Shaping an antibody Fv against a C2H2-type domain-containing protein

How can a binder cover greasy side chains without stranding the charged groups beside them? This site on a C2H2-type domain-containing protein mixes aromatic and aliphatic surfaces with acidic loops, whose carboxylates are costly to take out of water unless they find new partners. All structures and outcomes here are computed rather than measured, so read each binding effect as a prediction.

Target sequence: MQIHPYWGNVGQDWAGFSSDITFNHSFFQGSDIEIFLGEEFDEDGDEIEEAPTSAQLDGFAATYQHFMNNMESCLDELCQKAFERYQRLYAHYYEHTEESGEPPLNVDTIDKHDPYIKELMYLRVLEGHTVKLTIRYELDTEHGMEFRFENGLIAAVGGIATT

Starting Fv: VH: QVQLVQSGAEVKKPGASVKVSCKASGYIFTIGSNNWVRQAPGQGLEWMGDINPLDGITQYDKKFQGRVTMTRDTSISTAYMELSRLRSDDTAVYYCAREIYYVRYGTSMYVWGQGTTVTVSS VL: DIQMTQSPSFLSASVGDRVTITCRASQGNKYFFAWYQQKPEKAPKRLIYAISNLDSGVPSRFSGSGSGTEFTLTISSLQPEDFATYYCQQSYLPRSTFGQGTKLEIK

Computed backbone of the complex, before any changes:
């Protein structure tokens, strides 16, 4: 068991090593969102069993604090990119009664799309100034939606575990 | 009524390949994933992988990586699983399955195909 | 890979009994844990998803609970149609693992 000045007690958890501190932001529903530190699996697909080093944890803390200091612009970009993904991959079904058999959702603005991305499952802080946000996407719950931020800017958007 | 209908039973020799189909009806094919699960005689369930029919992105269990290929044809609402270099211990029932989540009702349902028996014998 | 261990492997019980089946994971999660029922020569049926949510049409005598690495399926009052094999499943995207199964037989 390792205690870090910023992260607190860093221990193995259900998706890798997690911190004592948790994430909260009023955009997302729920509280005490878990923060995972480092990769879950190695390049061979095997579970990483060794805890992050103290030096790695220091770097993760710097990365996370930078992300939090820029949180409002990160969320603005997240919402924009999420809506763009909806338009590209999902609108052809949800906005057309002939496809869905249901009335259109009428999701034609970012604000109207935001309700479907409120369930943040966890964050992951990685090497390379990287933070991933993993969302249970209400319009495609099996694939979800994941955002990889590098230096506070979105570098990739995809399904869970694809970024 | 949501249905997944699989192709018929197959008998194969070691070293051959098998391709199982799974045709969906009663819902839109491209939302959600097609999962593939097998069950050897007298054994438990074993997840093989899935495919997102919308973009064709696949995820495979490590055990099958390099031997399994999952594809789909959206024009006929059909997913496929192909397993190559078959061995006798690949003898199993192969199932496709999908989660259907109803956004307006907040309820979920998990639908299975009837299963496809694949027998690998010399 | 995450390993799933169910206990007991075999359970004999009577109609009306309260039955509990346990599944232990080498790693747990709180989002992607499910329970399945399978009768001989039939495809499985999902009973529970996301640890404690009943699948559509599943009787309320079934319930799921758990946290961390230990999860349970409970049948509050066993019915004749409940004699089957039960499997837990944990998905830790992109991968998934089933438990070995628990066969529930009539006493």
């Amino acid at each position: 068991m390792q205690i870090h000045p910023y992260w607190g007690n860093v221990g193995q958890d259900w998706a890798g090593f997690s911190s004592d501190i948790t994430f909260n932001h009023s955009f997302f529903q729920g509280s005490d969102i878990e923060i995972f530190l480092g990769e879950e699996f190695d390049e061979d697909g095997d579970e990483i069993e060794e805890a992050p080093t103290s030096a790695q944890l220091d770097g993760f803390a710097a990365t996370y604090q930078h992300f939090m200091n820029n949180m409002e612009s990160c969320l603005d970009e997240l919402c924009q990119k999420a809506f763009e993904r909806y338009q590209r991959l999902y609108a052809h079904y949800y906005e057309h009664t002939e496809e869905s058999g249901e009335p259109p959702l009428n999701v034609d603005t970012i604000d109207k799309h935001d309700p479907y991305i409120k369930e943040l499952m966890y964050l992951r802080v990685l090497e390379g100034h990287t933070v991933k946000l993993t969302i249970r996407y209400e319009l495609d719950t099996e694939h979800g939606m994941e955002f990889r931020f590098e230096n506070g800017l979105i570098a990739a958007v995809g399904g869970i575990a694809t970024t | 009524q949501v249905q997944l209908v699989q192709s018929g039973a197959e008998v194969k020799k070691p070293g051959a390949s098998v391709k199982v189909s799974c045709k969906a009806s009663g819902y839109i094919f491209t939302i959600g994933s097609n999962n593939w699960v097998r069950q050897a005689p007298g054994q438990g369930l074993e997840w093989m992988g899935d495919i997102n029919p919308l973009d064709g992105i696949t995820q495979y269990d490590k055990k099958f990586q390099g031997r399994v290929t999952m594809t789909r044809d959206t024009s006929i609402s059909t997913a496929y699983m192909e397993l190559s270099r078959l061995r006798s211990d690949d003898t199993a029932v192969y199932y496709c399955a999908r989660e259907i989540y109803y956004v307006r009702y907040g309820t979920s349902m998990y639908v299975w195909g009837q299963g496809t028996t694949v027998t690998v014998s010399s | 890979d995450i390993q799933m261990t169910q206990s007991p492997s075999f359970l004999s019980a009577s109609v009306g009994d309260r039955v509990t089946i346990t599944c232990r994971a080498s790693q747990g999660n709180k989002y992607f844990f499910a329970w399945y029922q399978q009768k001989p020569e039939k495809a499985p049926k999902r009973l529970i998803y996301a640890i404690s949510n009943l699948d559509s049409g599943v009787p309320s005598r079934f319930s799921g609970s758990g946290s961390g690495t230990e999860f349970t399926l409970t049948i509050s009052s066993l019915q004749p149609e409940d004699f089957a094999t039960y499997y837990c499943q944990q998905s830790y995207l992109p991968r998934s693992t089933f438990g070995q199964g628990t066969k529930l037989e009539i006493k």

Binder residues are marked HC (heavy chain) or LC (light chain), and unmarked residues are the target's. Numbering is sequential along each chain. Each step modifies the best design so far, initially the starting Fv, and is judged against it.

Is complex formation favoured or disfavoured by LC G28H + LC F32E + LC R95S? It is predicted to be disfavoured, and the starting design stays. Originally, LC F32 rests on M121, LC R95 hydrogen-bonds to the G45 backbone and LC G28 grazes W14. The variant cannot be placed reliably. A carboxylate may be a poor neighbour for methionine, but no swap is tested alone.

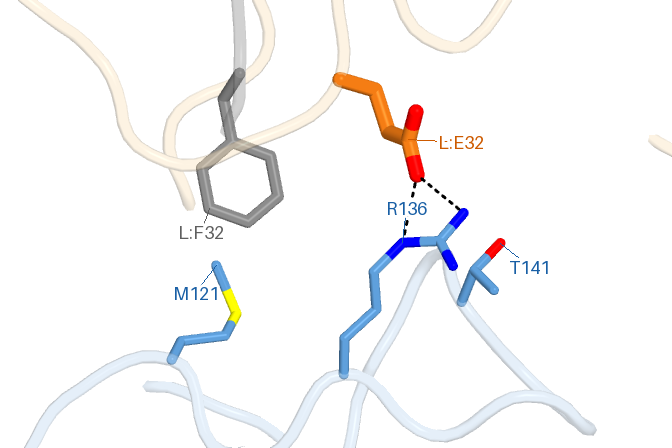
LC F32E near target M121, R136 and T141, with the old side chain gray, the new one orange and target residues blue. Only one of the repeated predictions is pictured each time, with dashes for its possible hydrogen bonds; the description keeps to bonds found in a majority of the models.

Does binding rise after HC N52Y + LC Y31M? No, predicted binding falls sharply, and both swaps are dropped. HC N52 starts out hydrogen-bonded to H143, while LC Y31 lies against W14 and M121 and bonds to the M121 backbone. With no dependable model of the new complex, crowding by the added tyrosine and loss of the light-chain ring are only possible causes.

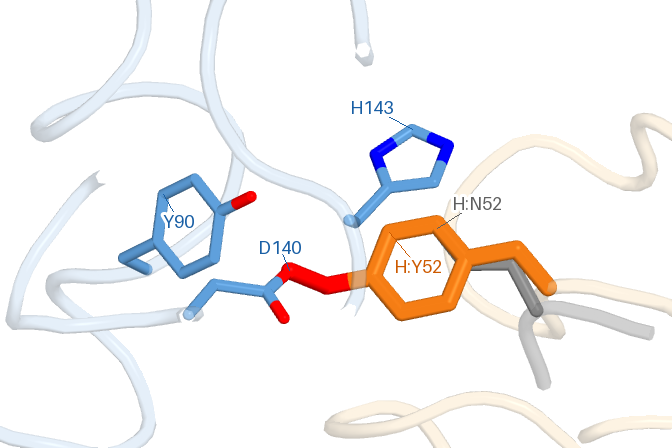
HC N52Y beside target Y90, D140 and H143.

Were the binder to carry HC I31V + HC E99L, how would it fare? It is expected to fare better, and both swaps are kept. HC V31 retains packing against Y90 and Y93 and adds Y94. HC L99 still touches E142 but no longer sets a negative charge beside it, which plausibly relieves repulsion, though either swap could contribute. Elsewhere, HC D55 gains a salt bridge to R85 and HC Y101 a hydrogen bond to D140, while HC N52 loses its bond to H143.

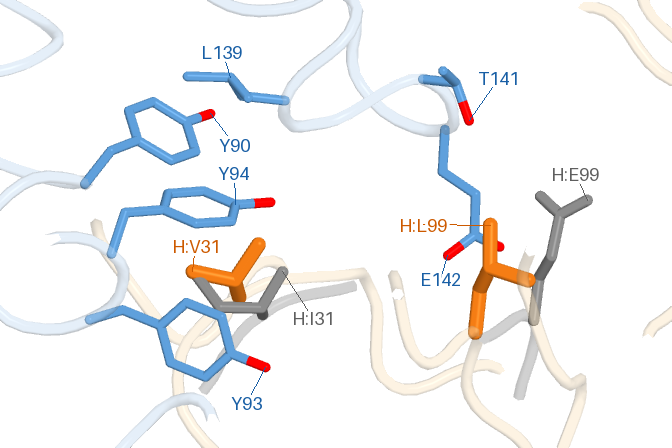
HC I31V + HC E99L with target Y90, Y93, Y94 and E142.

Is binding gained or reduced with HC N35R + LC G28F + LC P94Y? It is reduced in the prediction, so the set is discarded. LC Y94 keeps contact with F41 and adds a bond to the G45 backbone, while LC F28 only skims W14, as glycine does. HC R35 gives up asparagine's hydrogen bond to E142 and forms no salt bridge, suggesting that an opposite charge needs suitable geometry to help.

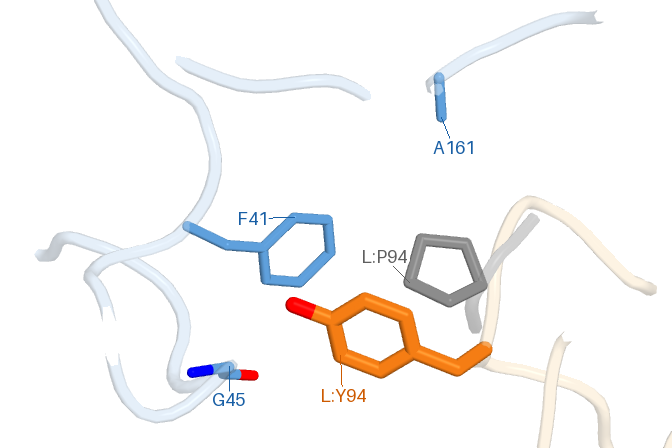
LC P94Y beside target F41, G45 and A161.

Does the HC D55L variant lose affinity for the target? Yes, the predicted loss is large, and aspartate stays. HC D55, in the second heavy-chain loop, pairs with R85 on a target helix. Leucine cannot make that salt bridge. The variant's pose is uncertain, but this lone swap points to the charge pair as important.

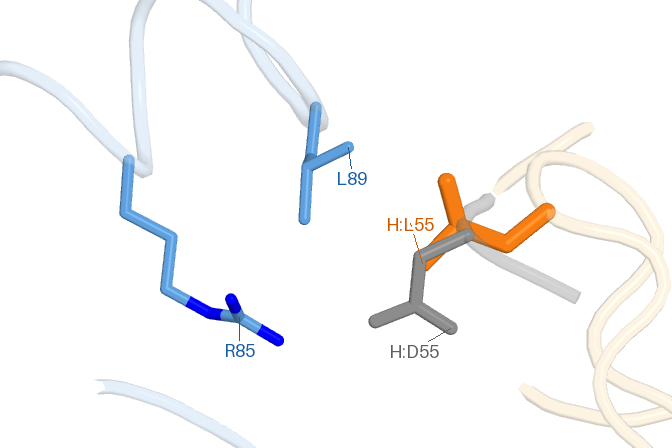
HC D55L beside target R85 and L89.

Is it true that HC N52D + HC R104Q + LC N29I would leave binding unaffected? No, computed binding drops steeply, and the set is rejected. Beforehand, HC N52 touches H143, LC N29 touches W14 and HC R104 runs along the loop from E102 to L105, bonding to its backbone. No trustworthy pose emerges afterwards. One possible liability is the new aspartate's charge near acidic D140 and E142.

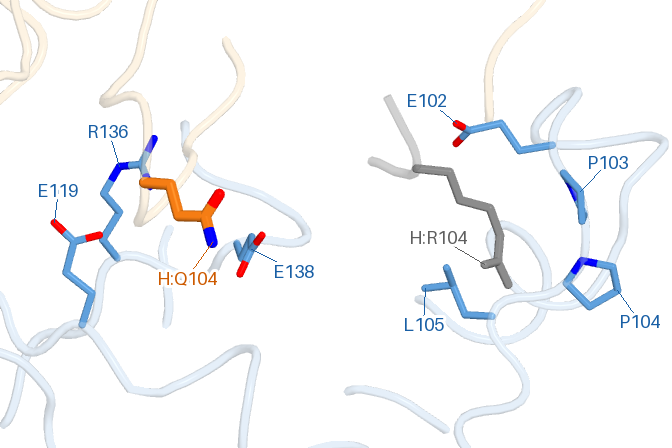
HC R104Q, overlaid on the earlier design's pose, with target E102, P103, P104 and L105.

Do HC Y27N + HC S33H favour or disfavour complex formation? They strongly disfavour it in the model, and neither is retained. HC Y27 only brushes target E99 and S100, whereas HC S33 nestles against E142 and H143 and hydrogen-bonds to both. Histidine may be too large there, although the variant gives no reliable structure to check.

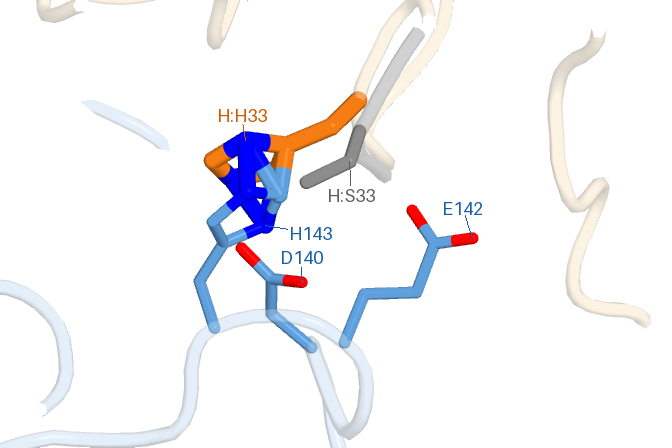
HC S33H beside target D140, E142 and H143.

Does binding rise after HC L54P + HC R104Q + HC Y105Q? Yes, it is predicted to rise, and all three carry forward. HC P54 holds L89 but releases Y90. In the third heavy-chain loop, HC Q104 keeps hydrogen bonds to E102 and P103 but loses the one to P104. HC Q105 bonds through its backbone to E102, which tyrosine hardly reaches. A better-seated loop may explain the gain. HC R104Q also belongs to a rejected set, showing why a group's result cannot be assigned to each member.

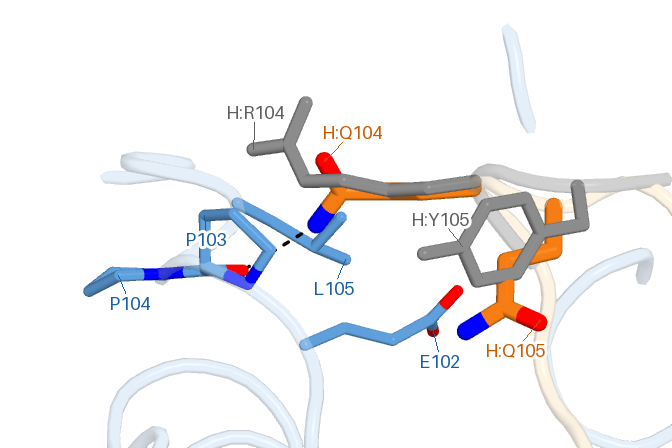
HC R104Q + HC Y105Q along target E102, P103, P104 and L105.

How would a binder carrying HC V31M + HC Y102R + HC Q105R compare with the best design so far? It is expected to be far worse, so nothing changes. HC M31 extends to D140, HC R102 still touches E102 and HC R105 adds a bond to the G101 backbone. Neither arginine forms a salt bridge, and hydrogen bonds around E142 and H143 rearrange, but the contacts do not explain so large a loss.

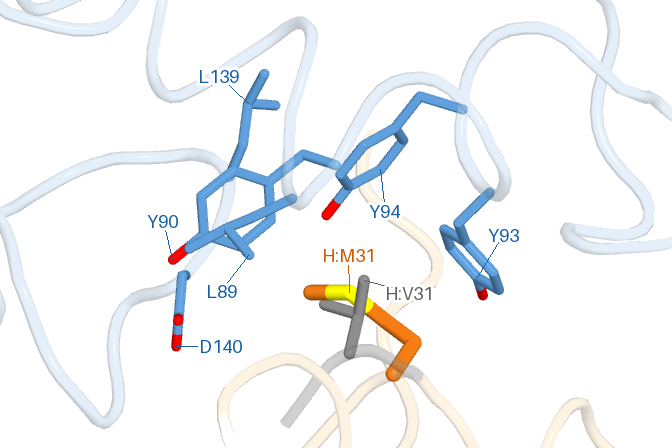
HC V31M among target Y90, Y93, Y94 and D140.

Is binding gained or reduced with HC P54V + LC Y31I? Modelled binding is greatly reduced, and the pair is set aside. HC V54 meets L89 as proline does. LC I31 still touches M121 but loses both W14 and the bond to the M121 backbone. The missing ring may matter, as may the loss of proline's rigidity.

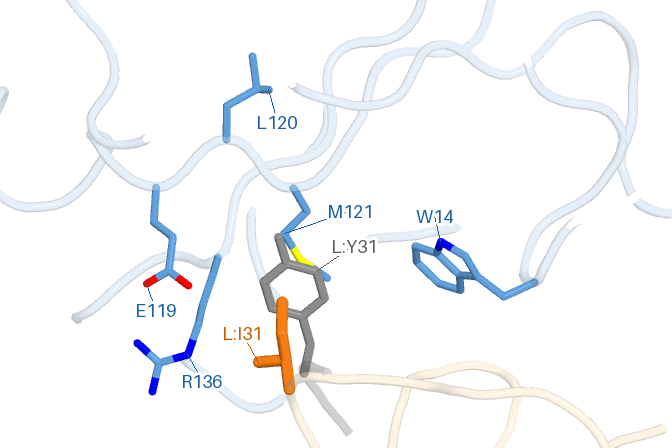
LC Y31I near target W14, E119, L120 and M121.

Does the HC N52H variant lose affinity? No, it gains predicted affinity and becomes the best design so far. Where asparagine simply rests against H143, histidine keeps that contact and hydrogen-bonds to Y90, D140 and H143. HC F29 also gains contact with target H92, while HC S33 and HC N35 lose bonds to E142. A compact ring that both donates and accepts hydrogen bonds seems suited to this polar pocket, where tyrosine may be too bulky and aspartate repelled.

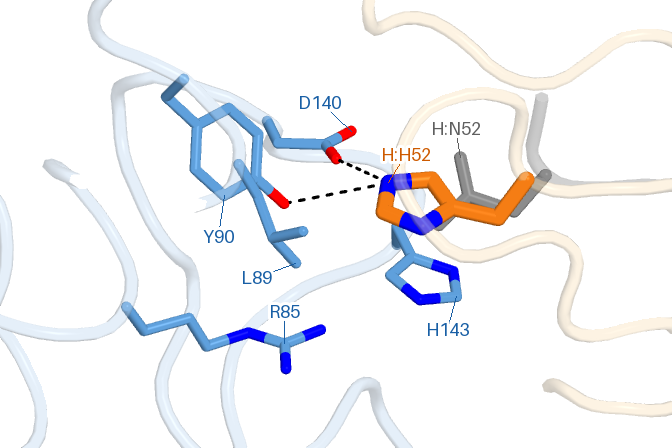
HC N52H among target Y90, D140 and H143.

Is it true that HC Y101L + HC V103I + LC Y31N would leave binding unaffected? Yes, predicted binding is essentially unchanged, and the swaps are not adopted. HC L101 trades hydrogen bonds to D140, T141 and E142 for packing against L139, HC I103 adds L105, and LC N31 loses steady contact with the target. New nonpolar packing may offset the losses. LC Y31 is evidently replaceable in at least this setting.

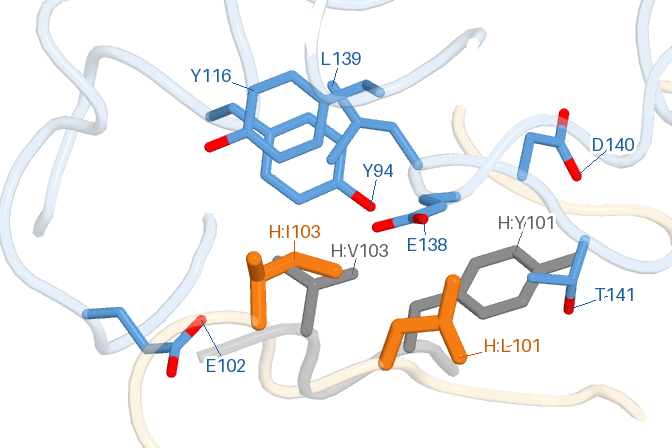
HC Y101L + HC V103I with target Y94, E102, L139, D140 and T141.

Is complex formation favoured or disfavoured by HC V103H + HC Q104I + LC R95K? It is computed to be disfavoured, and the set is dropped. HC H103 exchanges Y94 for Y116, HC I104 loses the bond to the P103 backbone, and LC K95 keeps F41 but loses the salt bridge to E47. Any of these could contribute, and lysine's matching charge does not reproduce arginine's contacts.

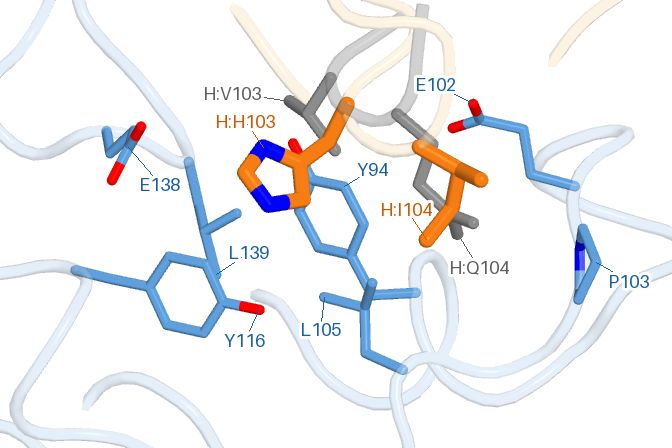
HC V103H + HC Q104I with target Y94, P103, L105, Y116 and L139.

Does binding rise after HC P54V + LC L93Y + LC R95K? No, it falls markedly in the prediction, and none is kept. HC V54 retains L89, and LC Y93 adds H143 to its I160 contact, but LC K95 holds neither F41 nor E47. Both HC P54V and LC R95K recur in losing sets, which casts suspicion on them without isolating either.

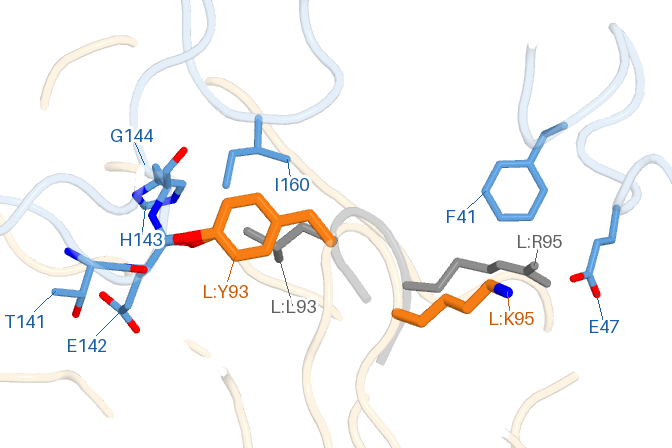
LC L93Y + LC R95K with target F41, E47, H143 and I160.

Were the binder to carry HC Q59Y + LC F32Y + LC Y92F, how would it fare? It is predicted to bind better, and all three are kept. HC Y59 turns glancing contacts into packing against H143, I160 and T162, with a bond to the I160 backbone. LC Y32 keeps M121, leaves I160 and bonds to the T141 backbone. LC F92 spreads from W14 onto M121, Y122 and I160. Elsewhere, HC H52 loses its bond to H143 and LC R46 its salt bridge to E142. Together, the swaps appear to put hydroxyls where backbone partners await and remove one from nonpolar surroundings.

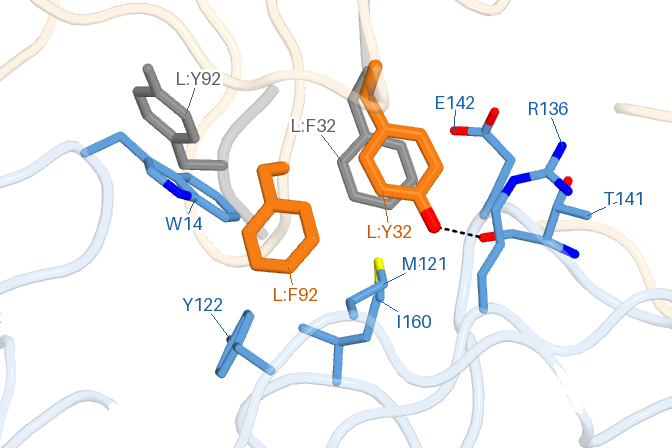
LC Y92F + LC F32Y with target W14, M121, Y122, T141 and I160.

The overall best design carries HC I31V + N52H + L54P + Q59Y + E99L + R104Q + Y105Q and LC F32Y + Y92F. It is predicted to bind far better than the start, with a confidently modelled interface.

Final Fv: VH: QVQLVQSGAEVKKPGASVKVSCKASGYIFTVGSNNWVRQAPGQGLEWMGDIHPPDGITYYDKKFQGRVTMTRDTSISTAYMELSRLRSDDTAVYYCARLIYYVQQGTSMYVWGQGTTVTVSS VL: DIQMTQSPSFLSASVGDRVTITCRASQGNKYYFAWYQQKPEKAPKRLIYAISNLDSGVPSRFSGSGSGTEFTLTISSLQPEDFATYYCQQSFLPRSTFGQGTKLEIK

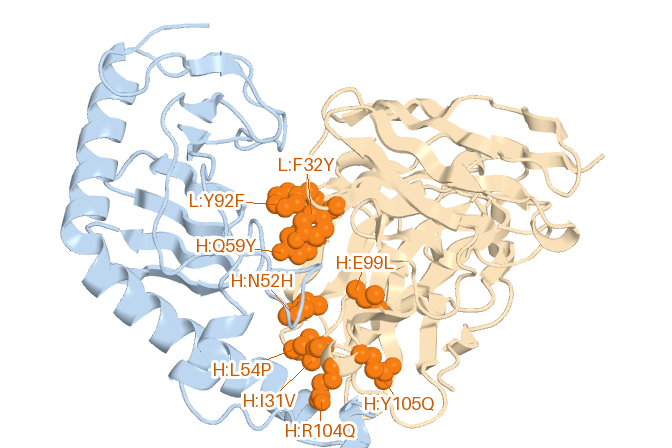
The whole final complex, with the target pale blue, the binder pale orange and side chains that differ from the start as orange spheres.

What does this target want from a binder? The predictions most clearly favour histidine at HC 52, beside Y90, D140 and H143, and aspartate at HC 55, opposite R85, since single swaps test both. Grouped swaps support compact nonpolar residues, HC V31 and HC P54, against the helical surface from L89 to Y94, and uncharged HC L99 beside E142. They also support neutral, polar HC Q104 and HC Q105 along the E102 loop, and aromatic HC Y59, LC Y32 and LC F92 across the surface bearing W14, M121 and I160.

The predictions further favour keeping HC S33 small and retaining LC R95 beside F41 and E47. They argue against breaking the R85 salt bridge and, more tentatively, against tyrosine or aspartate at HC 52, valine at HC 54, an acid at LC 32, and arginines added merely because the target is acidic.